# Nanobody designs against UPF0235 protein CEE42_14275

The target was the UPF0235 protein CEE42_14275 from Candidatus Lokiarchaeota.

Target sequence: MDFIKIKSNNLYLLGIRVKTNSKKREILRCSETDYNLTILLRSKPIQNKANRELLNLIKKKLKVSSDQVQIIAGLKKADKILQVSFSENIVESDIINRIFN

Starting nanobody, numbered sequentially along the chain: QVQLQESGGGLVQAGGSLRLSCAASGNTISNYDVGWYRQAPGKEREFVAGIFAGVTFYADSVKGRFTISRDNAKNTVYLQMNSLKPEDTAVYYCAAERPGSDEDYWGQGTQVTVSS

Structure prediction before any mutation:
Amino acid sequence: MDFIKIKSNNLYLLGIRVKTNSKKREILRCSETDYNLTILLRSKPIQNKANRELLNLIKKKLKVSSDQVQIIAGLKKADKILQVSFSENIVESDIINRIFN
Amino acid sequence: QVQLQESGGGLVQAGGSLRLSCAASGNTISNYDVGWYRQAPGKEREFVAGIFAGVTFYADSVKGRFTISRDNAKNTVYLQMNSLKPEDTAVYYCAAERPGSDEDYWGQGTQVTVSS
Repeated sequence: MDFIKIKSNNLYLLGIRVKTNSKKREILRCSETDYNLTILLRSKPIQNKANRELLNLIKKKLKVSSDQVQIIAGLKKADKILQVSFSENIVESDIINRIFN
Repeated sequence: QVQLQESGGGLVQAGGSLRLSCAASGNTISNYDVGWYRQAPGKEREFVAGIFAGVTFYADSVKGRFTISRDNAKNTVYLQMNSLKPEDTAVYYCAAERPGSDEDYWGQGTQVTVSS
């Protein structure tokens, strides 16, 4: 999955495209070659609210705490980079399983 | 503060190549996350490629065809565009932001036109 990049030991970057004002919150299925994970959010395009909704969704999916996930790029853009640190050894397949299952 | 100037755009036939440059002044480009964005007529600006936290990312539509790189000695970020298609026609912008900041700095843009 090309939207997941390892930065260093247990530190990953996620390429995410956000669409706000959606009828439901949804993580869209992607192919192995997709660069972005597209996520539909219910929040209005008021960036603070959409960013908060995104971080809460990813935090819950990946089962990490708030201080383990942050937006490091694209705070005001639909295309965002999230950084996630894990306190345990985790590989890309674990991340994929948590996001989609 | 950093100032960005794009260059290298132009008219090219489909299948051709261009190399865009984003020259930085007023600060060292390696202190920033840098991305390329594009905006076609009547469309929203979209992400193309970027170097964030030292890791490269590409939009799905350009992966395998475009390559982003950085030359710190020249204080410049490049976008090598190969196998160009008419749908790549757009104004290309580089943008720099400090990690975790909501302040970003944009160049003026360079036009890329790909004829069929």

Nothing was measured in a lab, and every structure and outcome here came from computational prediction.

## D33->V and P99->A

Benchmarked against the starting nanobody, the variant with D33->V in CDR1 and P99->A in CDR3 ranked higher for predicted binding. The start had no reliable docked position. Now binder V33 rested on target A73, and binder A99 just grazed target I72. Valine plausibly suited the small, nonpolar A73 better than a charged aspartate, although neither swap was tested alone. Both were carried forward.

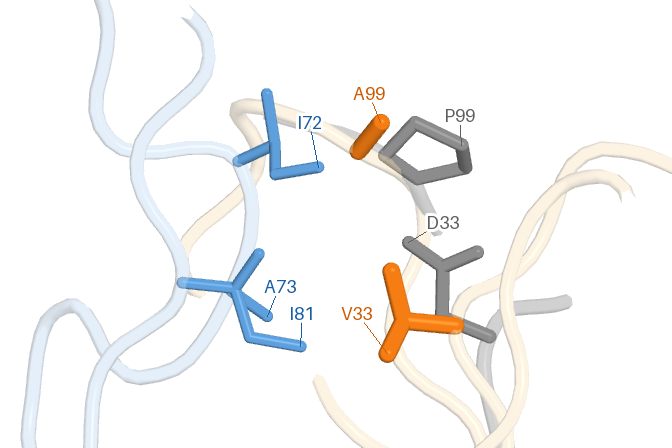
D33->V and P99->A near target I72, A73 and I81, with old side chains in gray, new ones in orange and target residues in blue. Each close-up shows one of several predicted models, with close polar atoms joined by dashes; only those that persist from model to model count as bonds in the text.

## V33->D and E97->R

V33->D and E97->R, applied to the best design so far, yielded a looser predicted binder. Binder E97, in CDR3, had lain against target A73, hydrogen-bonded to the G74 backbone and formed a salt bridge with K77. The variant could not be placed with confidence. Arginine beside the target's lysine and aspartate beside its alanine could each have been responsible. Both swaps were dropped.

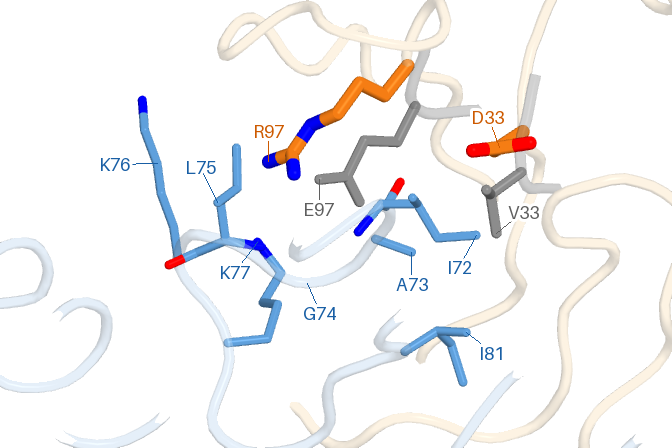
V33->D and E97->R with target residues I72 through K77.

## A53->E

After A53->E in CDR2, the binder was predicted to bind tighter. The alanine had simply touched target K7, whereas the glutamate kept that contact and added a salt bridge. The charge pairing apparently outweighed a contact lost elsewhere, between binder D102 and target K76. The swap was kept.

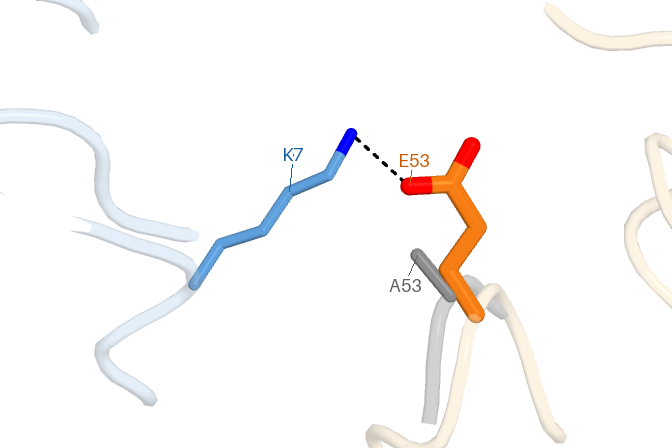
A53->E beside target K7.

## D104->Y

Grafting D104->Y onto CDR3 of the best design so far loosened its predicted grip. The aspartate had formed a salt bridge with target K77, which tyrosine could only lean against. Binder E97 also lost its bridge to that lysine, and binder W106 stopped touching it. Binder D102 gained packing and a salt bridge with target K76, but this seemed a poor trade for the acidic partners of K77. D104 stayed.

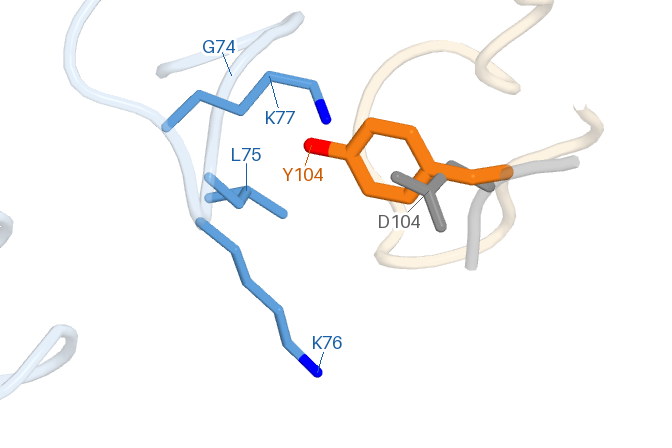
D104->Y with target G74, L75, K76 and K77.

## V55->F

When V55->F was introduced in CDR2, the predicted verdict for binding was improvement. Valine had touched target K5 and L13, and the phenylalanine ring extended that coverage to I6 and K7. Binder T56 gained a backbone hydrogen bond to target K5, and binder D102 returned to target K76. The larger ring probably suited this strand surface because lysines, despite their charged tips, have long nonpolar stems to pack against. F55 was carried forward.

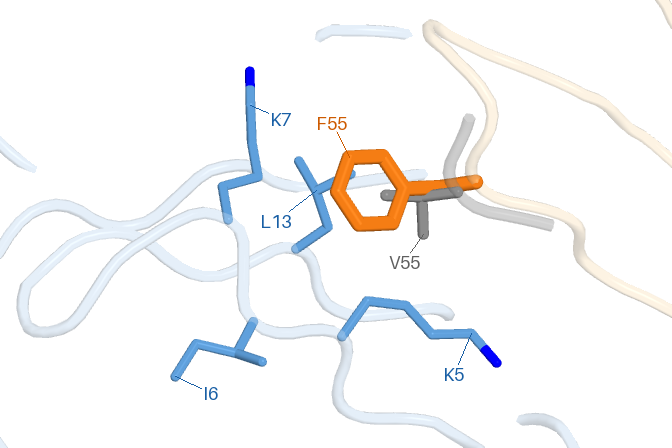
V55->F with target K5, I6, K7 and L13.

## Y58->K and G100->R

Compared with the best design so far, the variant with Y58->K in CDR2 and G100->R in CDR3 ranked lower for predicted binding. Binder Y58 had rested on target Y35, while the lysine only brushed target R17. Binder R100 kept the glycine's backbone hydrogen bond with target I72, packed against that residue and added hydrogen bonds to Q70 and Q83. Those extra contacts did not produce a better design, and the two effects could not be separated. Neither swap was kept.

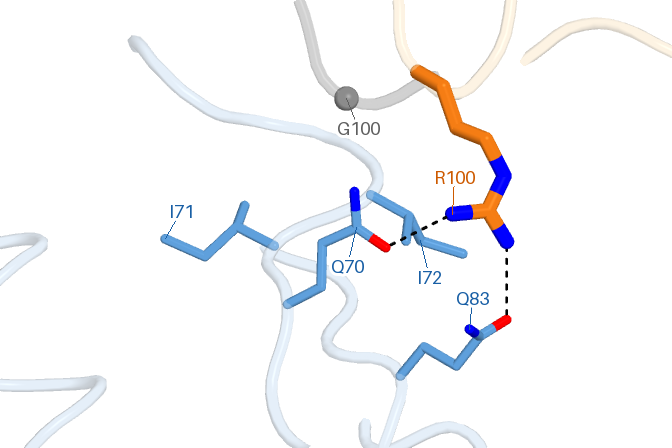
G100->R with target Q70, I71, I72 and Q83.

## E97->K and A99->M

Applying E97->K and A99->M to CDR3 gave a much looser predicted binder, with no dependable docking. Lysine put a positive charge where glutamate had paired with target K77 and bonded to the G74 backbone. Methionine added bulk where alanine had hardly reached target I72. The charge reversal was the more obvious suspect, but the methionine may have contributed. Both were discarded.

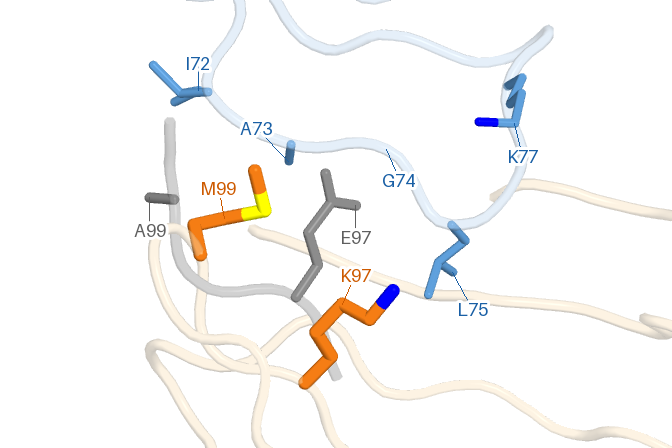
E97->K and A99->M with target I72, A73, G74 and K77.

## F57->Q

After F57->Q in CDR2, the binder was expected to bind far more loosely. The phenylalanine had covered target K5, L13, G15 and I81, a largely nonpolar patch where the glycine leaves room for a ring. With glutamine, the complex had no convincing arrangement. A flexible, polar side chain presumably could not fill that space in the same way, and F57 was retained.

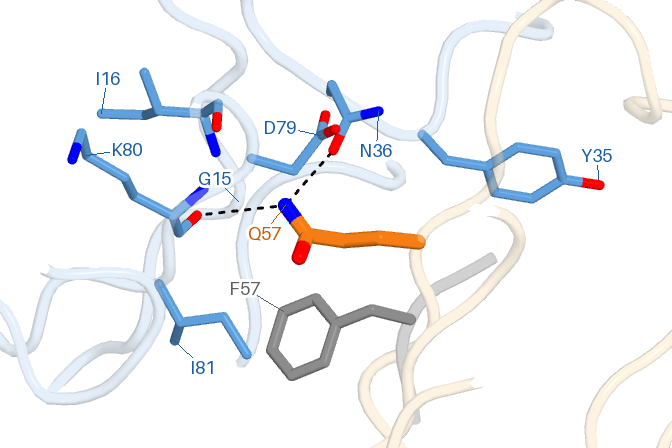
F57->Q with target G15, Y35, N36, D79 and I81.

## R98->L

Grafting R98->L onto CDR3 weakened the predicted grip. The arginine had only skimmed target I72, and leucine made no consistent contact, yet the whole binder shifted. Binder F55 left target I6 and K7 for F3, binder F52 picked up target I81, and binder Y37 traded packing on target K77 for a hydrogen bond. The arginine's own contact did not explain this, though it may have helped shape the loop. R98 stayed.

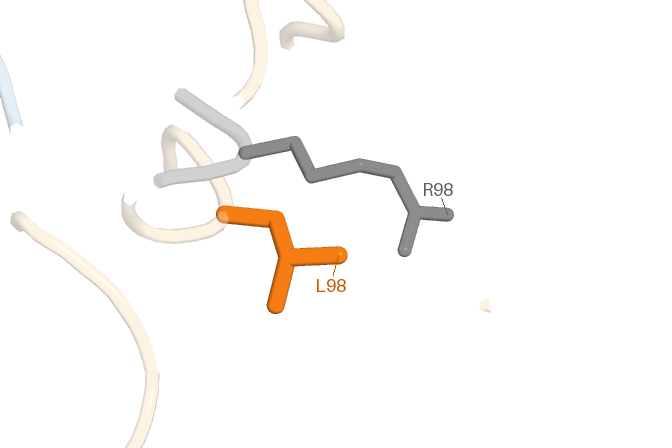
R98->L, with no target residue close enough to be drawn.

## D102->G

With D102->G in CDR3, the prediction was impaired binding. The aspartate had lain against target L75 and K76, while glycine held no lasting contact. The binder moved, losing the contacts of its Y37, F47 and F52 with target K77, D79 and I72, respectively. It gained others at target F3, L13 and I81. The aspartate may have helped steady CDR3 against the target loop, and it was retained.

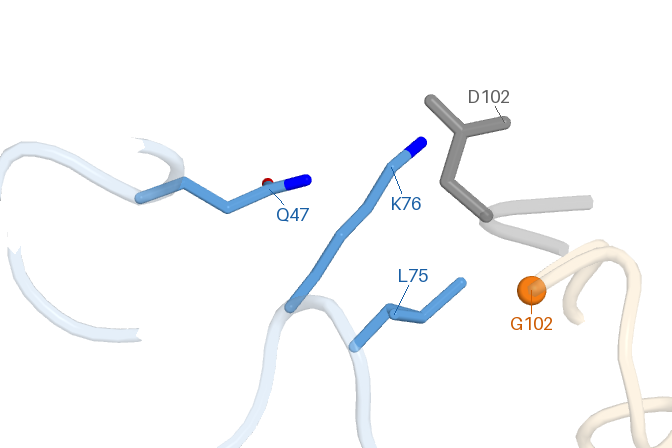
D102->G with target Q47, L75 and K76.

## F57->L

Benchmarked against the best design so far, the F57->L variant ranked far lower for predicted binding. Leucine still reached target I81 but lost the ring's contacts with K5, L13 and G15. The backbone hydrogen bond from binder T56 to target K5 disappeared too. Being nonpolar was evidently not enough here, which suggested that the patch needed the breadth and flatness of phenylalanine. The swap was dropped.

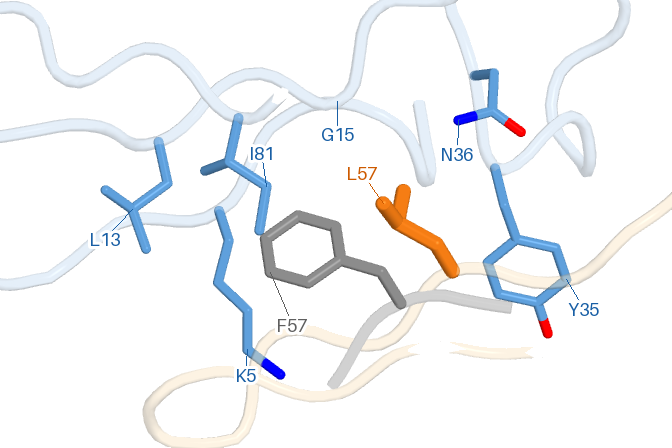
F57->L with target K5, L13, G15 and I81.

## F57->D

F57->D, applied to the same design, yielded a far looser predicted binder that could not be docked reliably. Aspartate removed the ring and brought a short, charged side chain to the patch around target L13, G15 and I81. Any attraction to nearby target K5 apparently could not repay the lost packing. F57 again stayed.

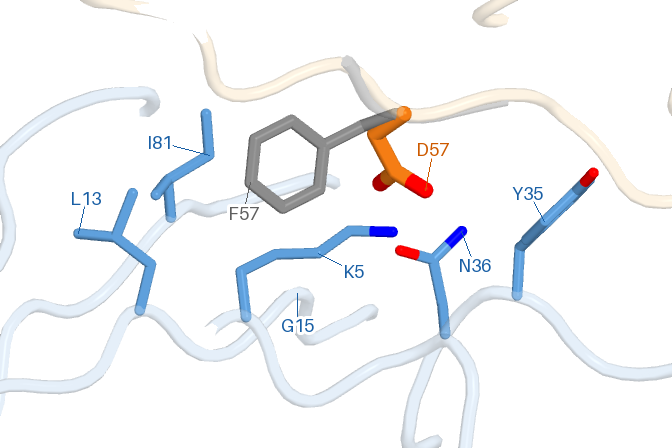
F57->D laid onto the earlier design's pose, with target K5, L13, G15 and I81.

## Y58->D and D102->P

After Y58->D and D102->P, the binder was predicted to bind more loosely. Binder position 58 exchanged its packing on target Y35 for a backbone hydrogen bond to R17. Binder P102 kept hold of target L75 but not K76. The binder also shifted, so that its F55 moved from target I6 and K7 to F3 and L14, and its T56 lost the bond to target K5. Either swap could have caused the shift, and neither was kept.

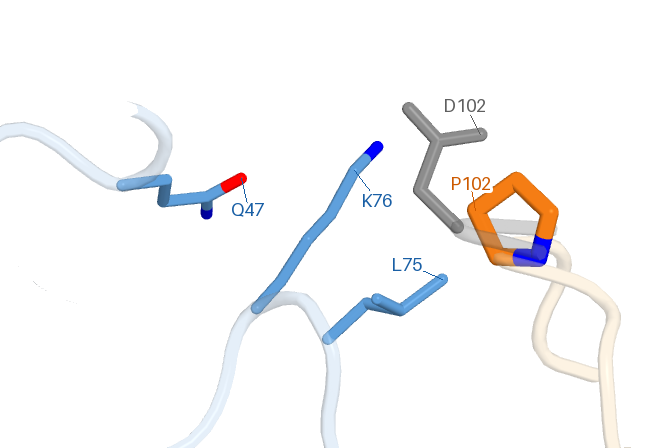
D102->P with target Q47, L75 and K76.

## F57->L and E97->A

Grafting F57->L and E97->A onto the best design so far greatly loosened its predicted grip, leaving no trustworthy pose. The swaps removed both the ring over target L13, G15 and I81 and the carboxylate serving target G74 and K77. F57->L had already caused a large predicted loss alone, so the cost of the alanine could not be judged. Both were discarded.

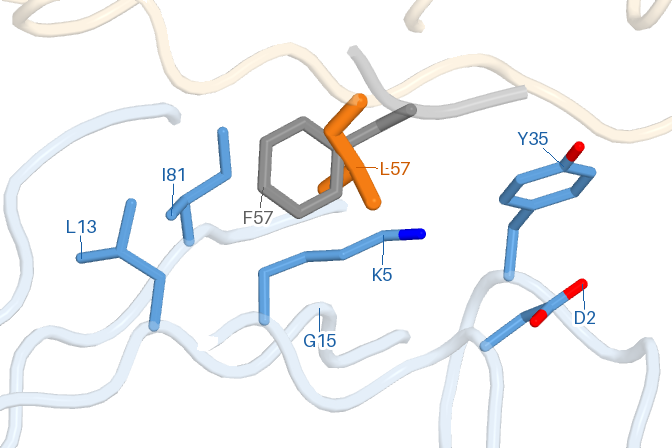
F57->L with target K5, L13, G15 and I81.

## F52->M and S101->R

When F52->M in CDR2 and S101->R in CDR3 were introduced, the predicted verdict was weaker binding. Methionine touched target L13 and I72 just as phenylalanine had, and arginine, like serine, made only glancing contact with target L75. The contacts therefore did not explain the decline. Losing a rigid ring or adding positive charge near the target's lysine-bearing loop might have mattered. Neither swap was carried forward.

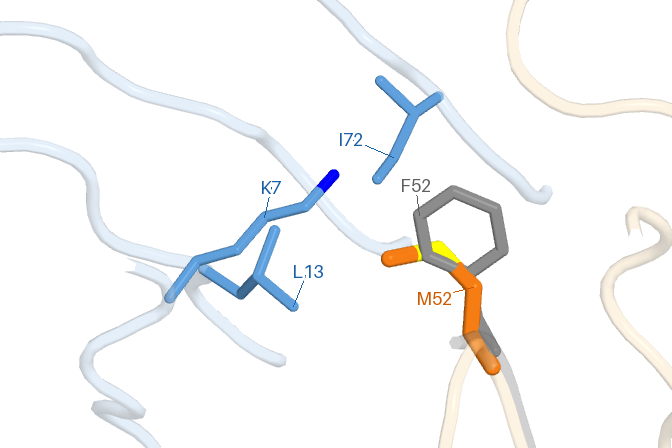
F52->M with target K7, L13 and I72.

## E97->R

Set against the best design so far, the E97->R variant ranked far lower for predicted binding and had no reliable placement. This isolated a swap previously made alongside V33->D. Glutamate had touched target A73, accepted a hydrogen bond from the G74 backbone and paired with K77. Arginine could not act as that acceptor and would be expected to repel the lysine, a reading that also fitted the earlier E97->K variant. E97 was retained.

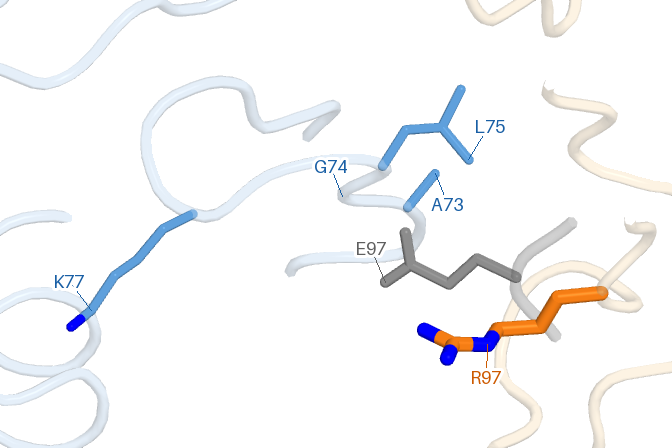
E97->R with target A73, G74, L75 and K77.

## F52->M and F57->Y

F52->M and F57->Y together yielded a much looser predicted binder. Binder M52 now sat on target A73 and I81 instead of L13 and I72. Binder Y57 kept target I81 but left K5, L13 and G15 for N36, D79 and a hydrogen bond to the K80 backbone. Binder T56 lost its bond to target K5, and binder E97 came off target A73. The tyrosine hydroxyl may have drawn the ring toward polar partners, though its effect was not isolated. Both swaps were dropped.

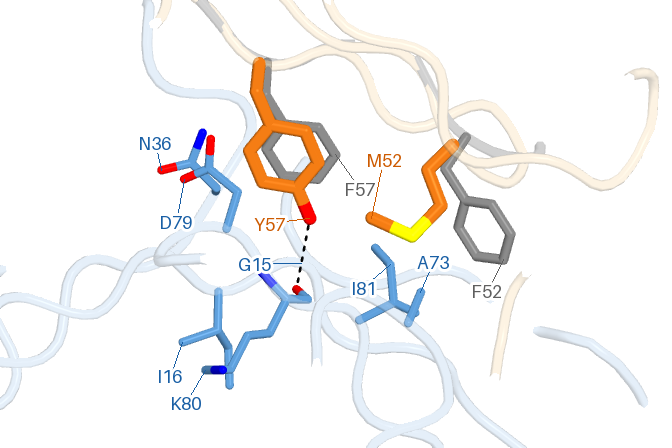
F52->M and F57->Y, with the old binder laid onto the new pose, near target N36, A73, D79, K80 and I81.

## Y58->K and A99->P

After Y58->K and A99->P, the binder was predicted to bind far tighter. Binder K58 packed against target Y35, as the tyrosine had, and added a backbone hydrogen bond to N36. Binder P99, the starting residue restored, grazed target I72 just as alanine had. These small contact changes did not fully explain the gain, though proline may have stiffened CDR3. Y58->K had fared worse when paired with G100->R, so the credit belonged to the combination. Both swaps were kept.

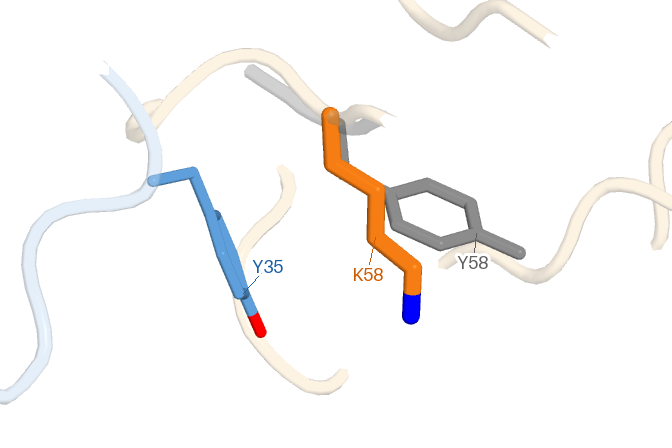
Y58->K beside target Y35.

## The final design

The Y58->K and A99->P variant was the best overall, differing from the start by D33->V, A53->E, V55->F and Y58->K. It ranked far above the start for predicted binding, although its modelled interface was only moderately confident.

Final sequence: QVQLQESGGGLVQAGGSLRLSCAASGNTISNYVVGWYRQAPGKEREFVAGIFEGFTFKADSVKGRFTISRDNAKNTVYLQMNSLKPEDTAVYYCAAERPGSDEDYWGQGTQVTVSS

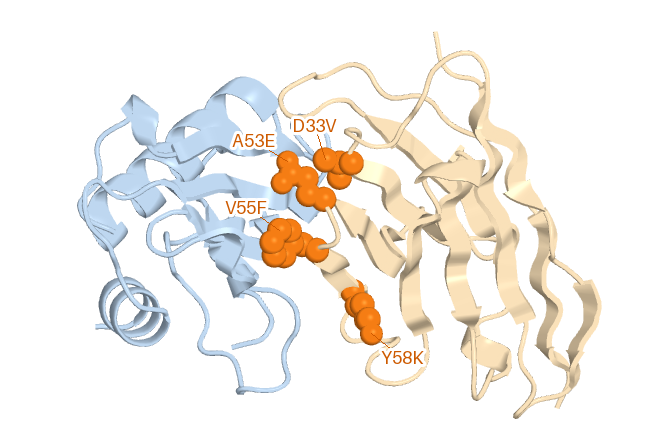
The whole final complex, with the target in pale blue, the binder in pale orange and the side chains that differ from the start as orange spheres.

## What this target wants from a binder

The predictions favored aromatic packing from CDR2 onto the target's strands. Binder F57 covered target K5, L13, G15 and I81, and glutamine, leucine or aspartate there each caused a large predicted loss. Binder F55 extended the packing along target K5 to K7, with binder F52 on target L13 and I72.

They also favored acidic side chains facing the target's lysines: binder E53 at target K7, and binder E97 and D104 at target K77. Binder D102 lay along target L75 and K76. Nearby, the best design placed a small nonpolar residue, V33, on target A73, and its G100 bonded backbone to backbone with target I72.

Binder K58, at target Y35 and N36, was favored together with P99. Framework contacts completed the modelled interface, including binder Y37 and W106 on target K77, F47 on D79, and D60 and K63 at the T33 to Y35 loop, but none was tested by a swap.

The predictions argued most strongly against replacing binder F57 or putting a positive charge at binder position 97. They also disfavored removing the acids at 102 and 104, or exchanging R98 for leucine despite its marginal contact. New contacts were no guarantee of better predicted binding, especially when the binder shifted away from those it already had.